Client: Which surface of ribosomal protein L24 does this 83-residue minibinder cover?

Target: MSAPLSKELREKHGVRSMPIRKDDEVSIVRGHHKGKDGKVTSVYRLKYVIHIERVTDEKANLQSVPVGIHPSKVVITKLKLDKDREAILERKGGKGKEAEKGKAAAE

Starting binder: SDEELYRRVMRIIRRYVRRMLRLKREYRRRGLPESEEFYRRLSRIYERMLDRADPLIERIEDERLRSRAYIRWDRVWLWILPQ

Predicted structure:
């Protein structure tokens, strides 16, 4: 379950998309919540749903509940980096080969 | 007109919802599990719906109507998910 990177991140890392993780920062670029951004609080990888900080709906008698967002509606604006993610970025990025493995990860 | 655009958007949504429901019925009829493959296939249909409707919704000039179209467009995914 991947989301596209922002223009800045694509230029910086040479990578078009990354698997989305908790604590990444995303911006919603499509749909009703377009223009909102925040930190990813939950990732439901099987069901293609994420929850984003402060992106909520009032459905249960004025209680705010997190809105489930489909990853195709967001772009990653800031990656939470660690050694594993930096290694992924290096393998996929640069002038190295972005073979079938890289494209499969983008899906 | 905005109303025509909105009606076209709703037709697109209904068409793709039918496709998603057909996929769900297929898996249920065959006794197949709601696996990663099932959700991937369902997601691709939803993504195509988004891509087909988005340009029309963006052409709606009335902000309230455009927002209403996007609300419907957004809610399909959560509505279609298995309970």
């Amino acid at each position: 379950m991947s989301a596209p990177l922002s223009k800045e991140l694509r230029e910086k890392h040479g990578v078009r998309s990354m698997p989305i993780r908790k604590d990444d920062e995303v911006s919603i670029v499509r749909g009703h919540h377009k223009g909102k951004d925040g930190k990813v609080t939950s990732v439901y990888r099987l069901k293609y749903v994420i929850h984003i900080e402060r992106v909520t709906d009032e459905k249960a008698n004025l209680q705010s509940v997190p809105v489930g967002i489909h990853p195709s509606k967001v772009v990653i604006t800031k990656l939470k980096l660690d050694k594993d993610r930096e290694a992924i970025l290096e393998r996929k990025g640069g002038k190295g080969k972005e073979a079938e493995k890289g494209k499969a990860a983008a899906e | 007109s905005d109303e025509e655009l909105y009606r076209r958007v709703m037709r697109i949504i209904r068409r793709y919802v039918r496709r998603m429901l057909r996929l769900k019925r297929e898996y249920r009829r065959r006794g197949l599990p709601e696996s990663e493959e099932f959700y991937r296939r369902l997601s691709r249909i939803y993504e195509r719906m988004l891509d087909r409707a988005d340009p029309l919704i963006e052409r709606i000039e009335d902000e309230r109507l455009r927002s209403r179209a996007y609300i419907r467009w957004d809610r399909v995914w959560l509505w279609i998910l298995p309970q």

Consultant: A basic, partly aromatic patch. The binder's second and third helices lie across the target's R30 to H33 loop, its L46 to Y48 segment, and its G68, H70, S72 and K73. Every structure and change in binding described here is computed, not measured.

Client: Take S35->T/E47->A/D51->V first. Binder S35 grazes target L46, E47 rests against target H70 and S72, and D51 forms a salt bridge with target R30. Is the set harmful or helpful?

Consultant: Predicted to be very harmful, with no reliable bound arrangement. Removing two acids that face a basic surface is a plausible cause, though the substitutions cannot be separated.

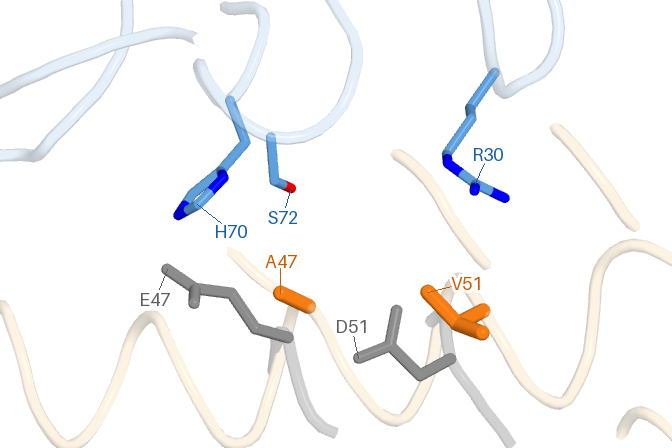
Binder E47->A/D51->V near target R30, H70 and S72, with old side chains gray, new ones orange and target residues blue. The close-ups each come from a single predicted structure, whose polar contacts are dashed; the text counts only contacts that most of the models share.

Client: Binder L50 touches target R30 and K73, Y70 covers target G31 and H32, and W73 lies against target R30, G31 and K73. Is L50->E/Y70->A/W73->E predicted to be the better binder?

Consultant: Yes, predicted far better, so it becomes the template, the design that further substitutions build on. Binder E50 forms salt bridges with target R30 and K73 and a hydrogen bond with target S72. Binder E73 also pairs with that lysine, while A70 keeps the tyrosine's partners. Carboxylates probably suit these positive charges better than hydrophobic groups do.

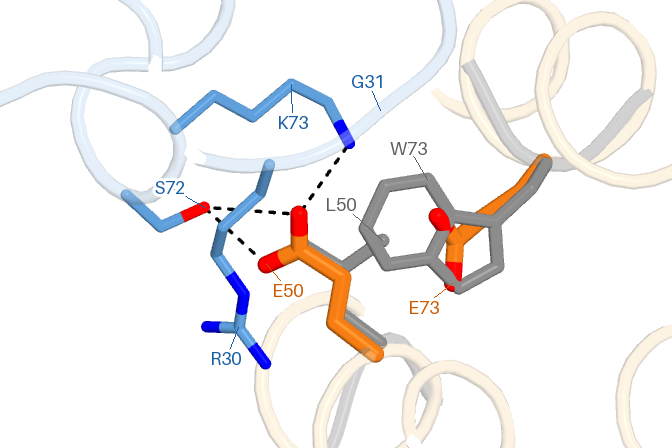
Binder L50->E/W73->E with target R30, G31, S72 and K73.

Client: Binder Y46 contacts target H70 and hydrogen-bonds to target K73. Binder D51 pairs with target R30, and D74 engages target G31, K73 and the H32 backbone. Is Y46->F/D51->Q/D74->S predicted to bind better or worse than the template?

Consultant: Far worse in the prediction, which finds no convincing complex. A hydroxyl and two charges disappear, likely leaving the target's lysine and arginine short of partners.

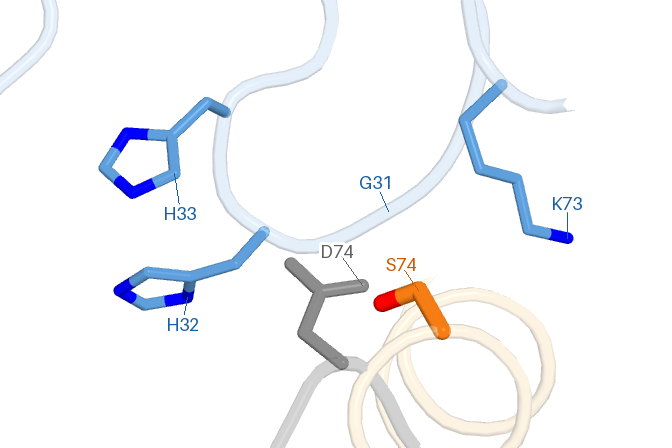
Binder D74->S with target G31, H32, H33 and K73.

Client: Should E50->L/E58->D/L81->F be avoided? Binder E50 links target R30, S72 and K73, E58 pairs with target K34, and L81 leans on target K47.

Consultant: Yes, predicted binding drops sharply. Binder L50 retains only target R30, the shorter D58 hardly reaches target K34, and F81 has no lasting contact. Binder E73 also loses its salt bridge, so the damage probably comes from several places.

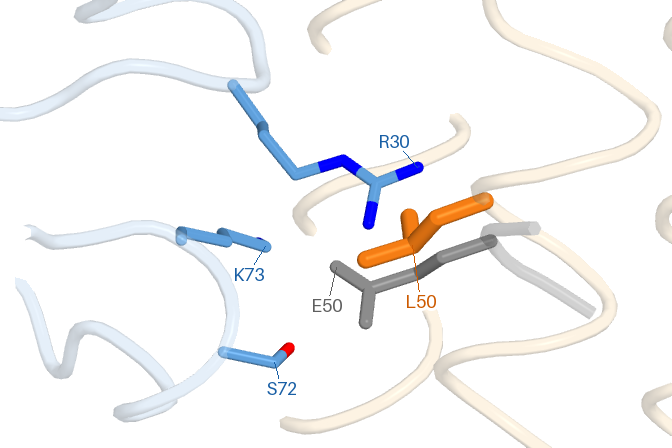
Binder E50->L with target R30, S72 and K73.

Client: R40->N/S43->Y/E50->L replaces that same glutamate at position 50. Binder R40 skims target Y48, while S43 sits against it and hydrogen-bonds to target H70. Is the predicted effect on affinity positive, negative or null?

Consultant: Strongly negative, as modelled, and the binder finds no dependable placement. Tyrosine may be too large for the serine's space, compounding the loss of the acid.

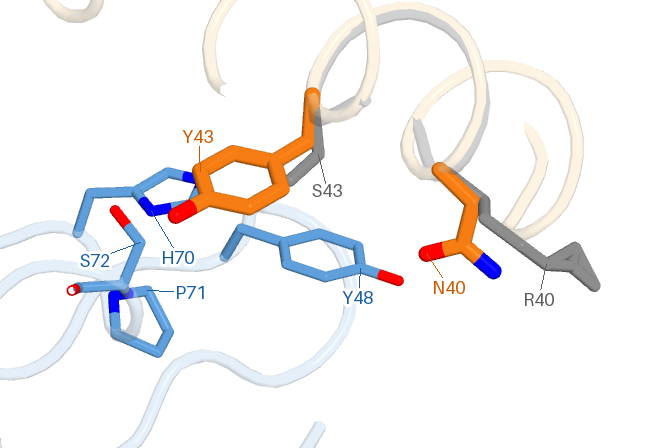
Binder R40->N/S43->Y, laid onto the earlier design's pose, with target Y48, H70, P71 and S72.

Client: Is E47->D/E50->L/A70->L expected to strengthen the hold? Binder E47 meets target H70 and S72, E50 bridges target R30 and K73, and A70 touches target G31 and H32.

Consultant: No, computed binding gets much weaker. Binder D47 hydrogen-bonds to target S72 but leaves target H70. Both leucines pack against the target, yet the salt bridges from binder positions 50, 58 and 73 vanish. Here, packing apparently fails to compensate.

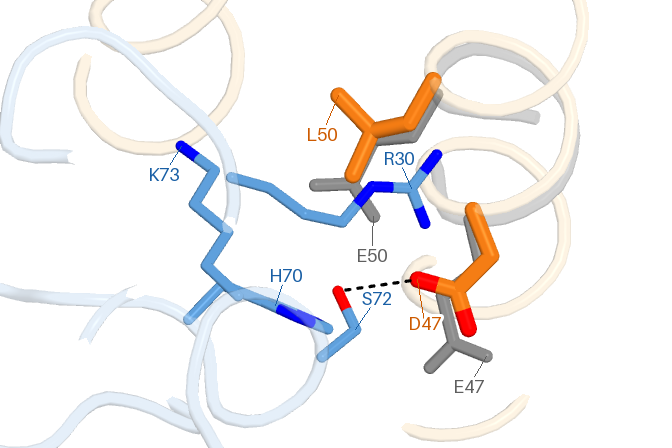
Binder E47->D/E50->L with target R30, H70, S72 and K73.

Client: Is S35->T/E47->D/D74->N harmful or helpful? Binder S35 brushes target L46, E47 contacts target H70 and S72, and D74 links target K73 with the H32 backbone.

Consultant: Very harmful, by prediction, with no trustworthy complex to inspect. These substitutions look conservative, but shortening one acid and neutralizing another may upset interactions that depend on reach and charge.

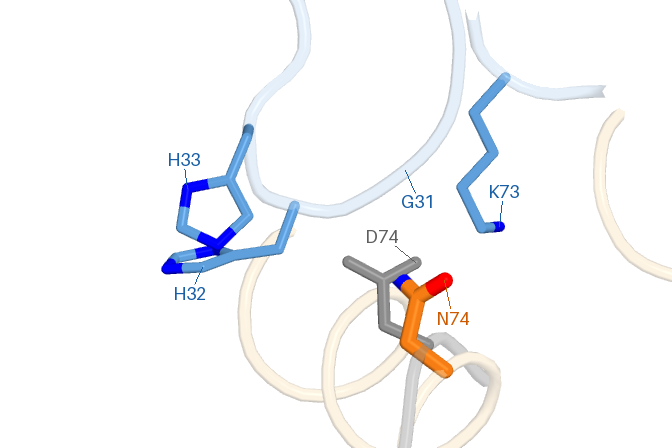
Binder D74->N, laid onto the earlier design's pose, with target G31, H32, H33 and K73.

Client: Binder D51 and D54 both form salt bridges with target R30, and R40 just reaches target Y48. Is R40->Y/D51->N/D54->E predicted to be the better binder?

Consultant: No, predicted comparable, so the template stays. Binder N51 hydrogen-bonds to target R30, while E54 rests on that arginine and bonds to the target's G31 backbone. Binder Y40 remains peripheral, and E36 gains contact with target L46. The new interactions may offset the lost salt bridges.

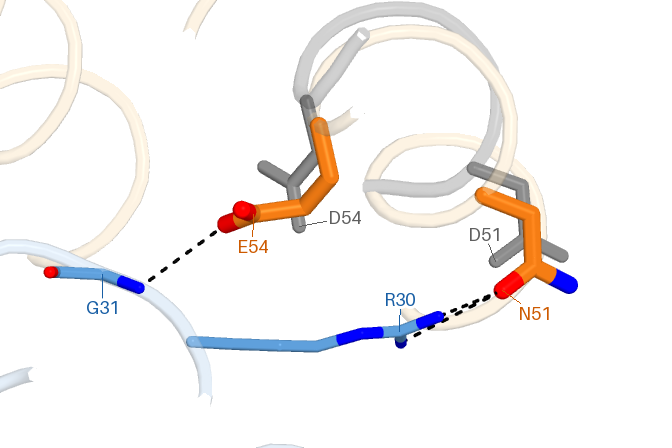
Binder D51->N/D54->E with target R30 and G31.

Client: Is V17->I/P55->V/P82->E expected to bind better or worse than the template? Binder V17 and P55 have no persistent target contact, and P82 only grazes target K47.

Consultant: Better, according to the prediction, and it becomes the template. None of the new residues holds the target steadily. Binder D74 gains packing against target H32, while E58 loses its salt bridge to target K34. The contacts do not really explain the gain, although removing a proline from the second helix might stabilize it.

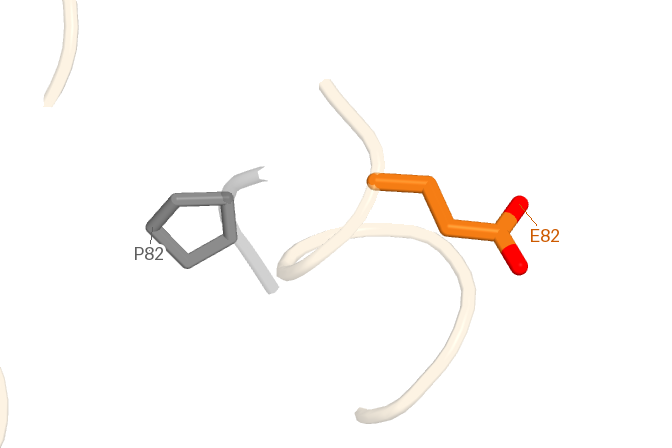
Binder P82->E, with the old binder laid onto the new pose and no target residue close enough to draw.

Client: Should Y39->E/R40->V/E47->Y be avoided? Binder Y39 spans target L46, K47 and Y48, R40 skims that target tyrosine, and E47 meets target H70 and S72.

Consultant: Yes, expected binding falls steeply, and no credible complex emerges. Losing a broad aromatic contact at binder position 39 and adding bulk at 47 could both contribute.

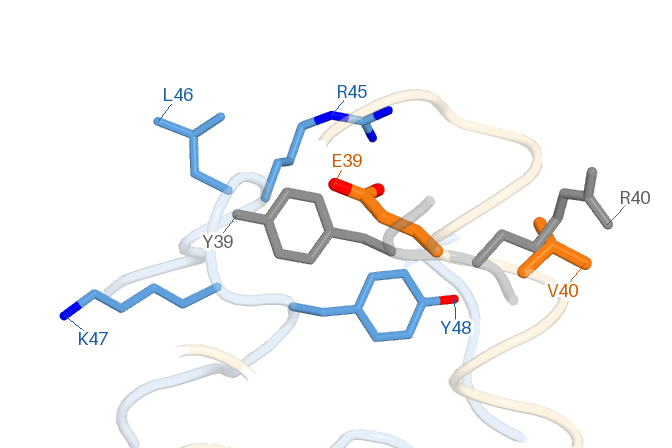
Binder Y39->E/R40->V with target R45, L46, K47 and Y48.

Client: Y39->F/R40->K/E50->I changes the same two binder residues beside target Y48, plus the glutamate linking target R30, S72 and K73. Is the effect positive, negative or null?

Consultant: Negative for predicted affinity. Binder F39 and K40 preserve their predecessors' contacts. Binder I50 touches target R30 and K73 without pairing their charges, and E73 loses its salt bridge. That makes E50->I the likeliest cause, though it is not isolated.

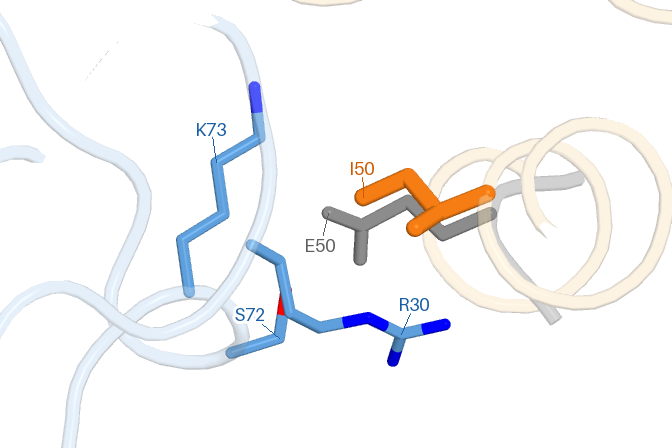
Binder E50->I with target R30, S72 and K73.

Client: Does Y39->R/Y46->F/E50->F strengthen predicted binding? Binder Y39 covers target L46 to Y48, Y46 contacts target H70 and K73, and E50 bridges target R30 and K73.

Consultant: No, modelled binding becomes far weaker. Binder R39 bonds to the target's L46 backbone but gives up target K47. The phenylalanines still pack, but their rings cannot supply the former hydrogen bonds or salt bridges. Added positive charge may also be unwelcome on this basic surface.

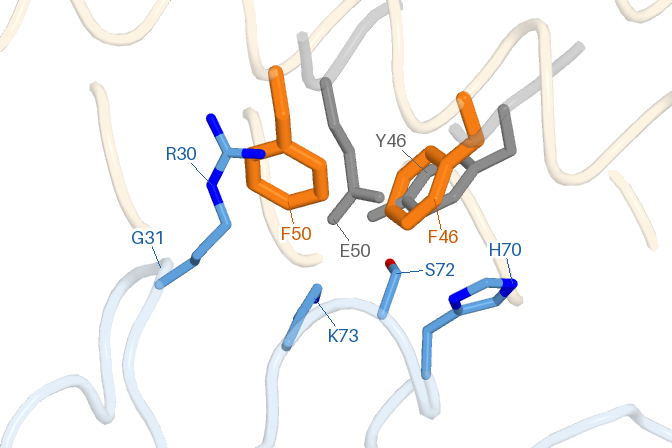
Binder Y46->F/E50->F with target R30, G31, H70, S72 and K73.

Client: Is S35->M/Y39->E/D74->S harmful or helpful? Binder S35 brushes target L46, Y39 lies along target L46 to Y48, and D74 engages target G31, H32 and K73.

Consultant: Predicted to be severely harmful, leaving no well-defined complex. The variant probably strips support from separate areas at once: aromatic packing on one side and a salt bridge on the other.

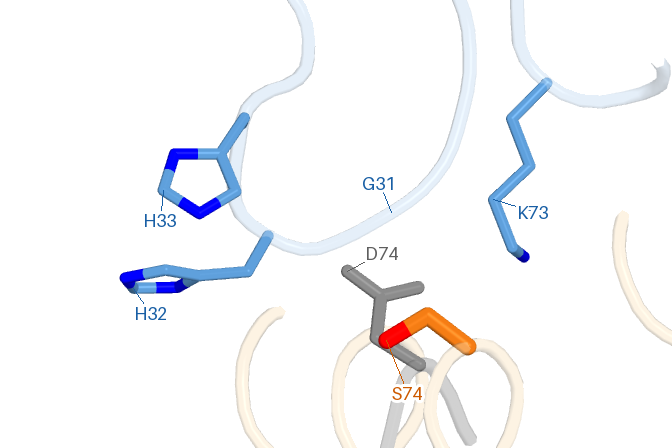
Binder D74->S with target G31, H32, H33 and K73.

Client: Is E50->L/V55->P/A70->Y expected to be the better binder? Binder E50 links target R30, S72 and K73, V55 has no stable target contact, and A70 touches target G31 and H32.

Consultant: No, predicted comparable, and the template is kept. Binder L50 packs against target R30 and K73, and Y70 covers target G31 and H32. Binder E73 loses its salt bridge, while E58 regains one with target K34. So binder E50 appears dispensable in this setting, perhaps because the tyrosine compensates. All three substitutions restore starting residues, which hints that the retained W73->E contributes much of the earlier gain, possibly by removing bulk.

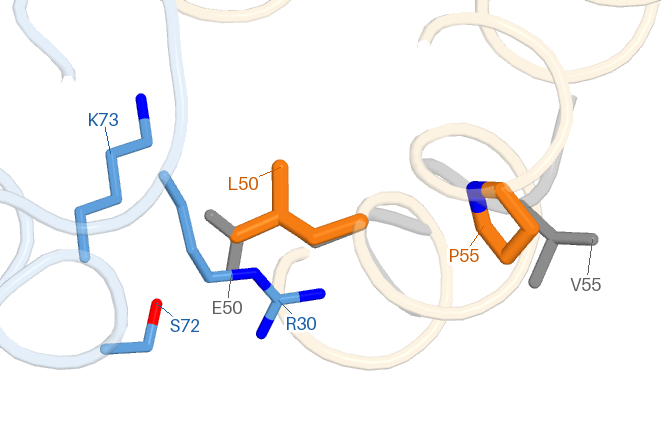
Binder E50->L/V55->P with target R30, S72 and K73.

Client: Is E47->K/S67->P/I71->F predicted to bind better or worse? Binder E47 rests on target H70 and S72, S67 hydrogen-bonds to target H32, and I71 packs against that same histidine.

Consultant: Far worse than the template, as computed. The binder's new lysine keeps only target S72, and its P67 loses the hydrogen bond, although F71 still meets target H32. Charge reversal near a basic patch and a proline within the third helix are both plausible causes.

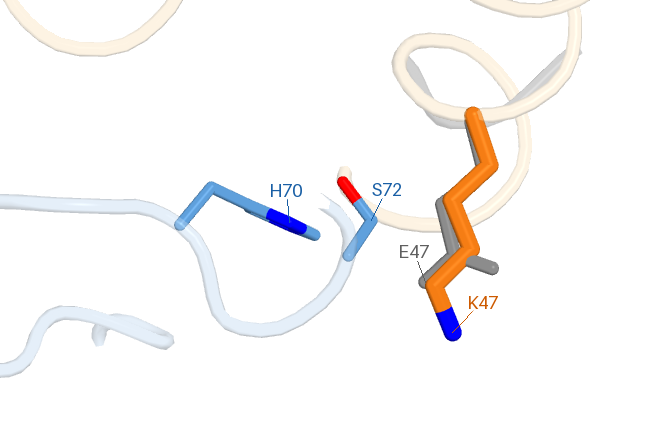
Binder E47->K with target H70 and S72.

Client: Should E47->R/E50->Q/D54->N be avoided? Binder E47 contacts target H70 and S72, E50 pairs with target R30 and K73, and D54 pairs with target R30.

Consultant: Yes, predicted binding drops greatly. Binder R47 touches only target S72, Q50 keeps target S72 and K73 without a salt bridge, and N54 scarcely reaches target R30. Binder E73 loses its pairing too. Removing three acids while adding a positive charge likely spoils the electrostatic match.

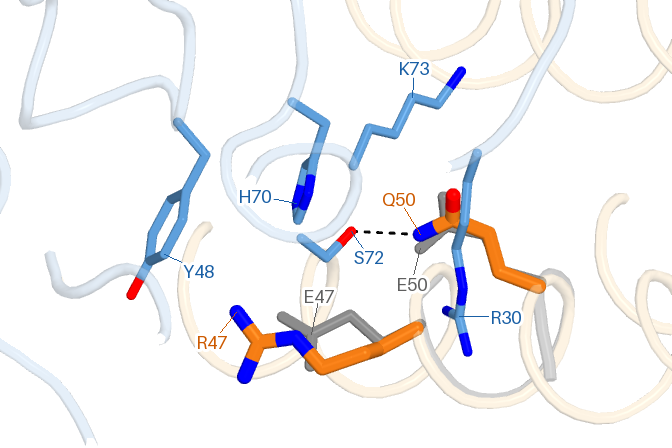
Binder E47->R/E50->Q with target R30, Y48, H70, S72 and K73.

Client: Is the effect of S43->I/D51->E/A70->N positive, negative or null? Binder S43 contacts target Y48 and H70, D51 pairs with target R30, and A70 sits against target G31 and H32.

Consultant: Strongly negative for expected affinity, with no reliable binding geometry. Isoleucine cannot make the serine's hydrogen bond and may crowd the target's rings, but the other substitutions could share the blame.

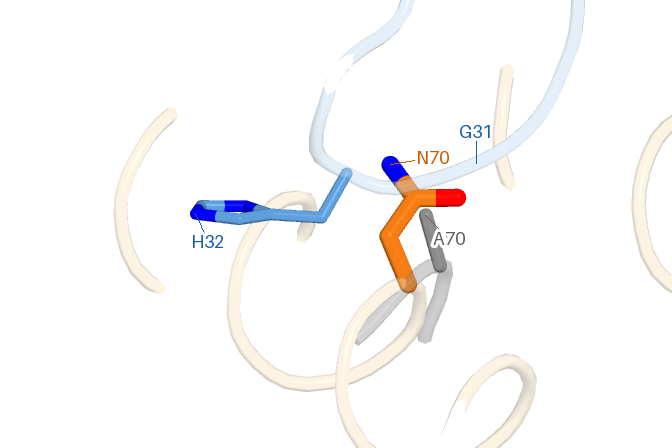
Binder A70->N with target G31 and H32.

Client: Which design comes out best overall?

Consultant: The one combining L50->E/Y70->A/W73->E with V17->I/P55->V/P82->E. It is predicted to bind far better than the start, with a confidently modelled interface.

Final binder: SDEELYRRVMRIIRRYIRRMLRLKREYRRRGLPESEEFYRRLSRIYERMEDRADVLIERIEDERLRSRAAIREDRVWLWILEQ

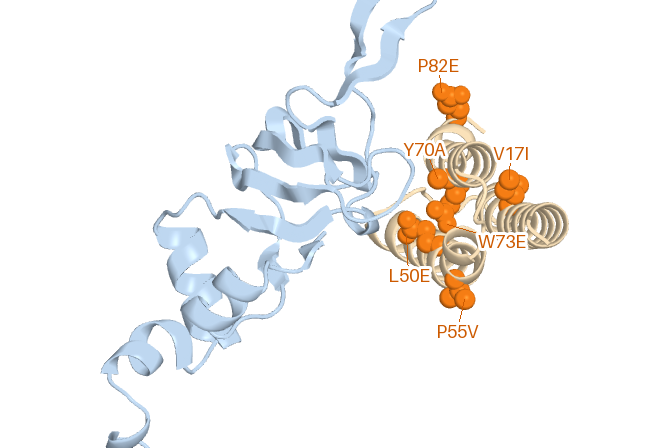
The whole final complex, with the target pale blue, the binder pale orange and side chains that differ from the start as orange spheres.

Client: What does this target want from a binder?

Consultant: The predictions favor acids around target R30 and K73: glutamates at binder positions 50 and 73, and aspartate at 74. Most variants lacking binder E50 fare worse, though leucine is tolerated alongside Y70 and P55. Binder positions 51 and 54 accept asparagine and glutamate together in place of their aspartates.

Around that center, they favor keeping binder E47 and Y46 against target H70, a small polar S43, and an aromatic ring at position 39 over target L46 to Y48. Binder W77, L78 and L81 add packing, while S67, A70 and I71 cover target H32.

They disfavor removing several acids together, positive charge at binder position 47, either charge at 39, bulk at 43 and neutralizing 74. Because every variant changes several residues, each of these preferences remains an inference.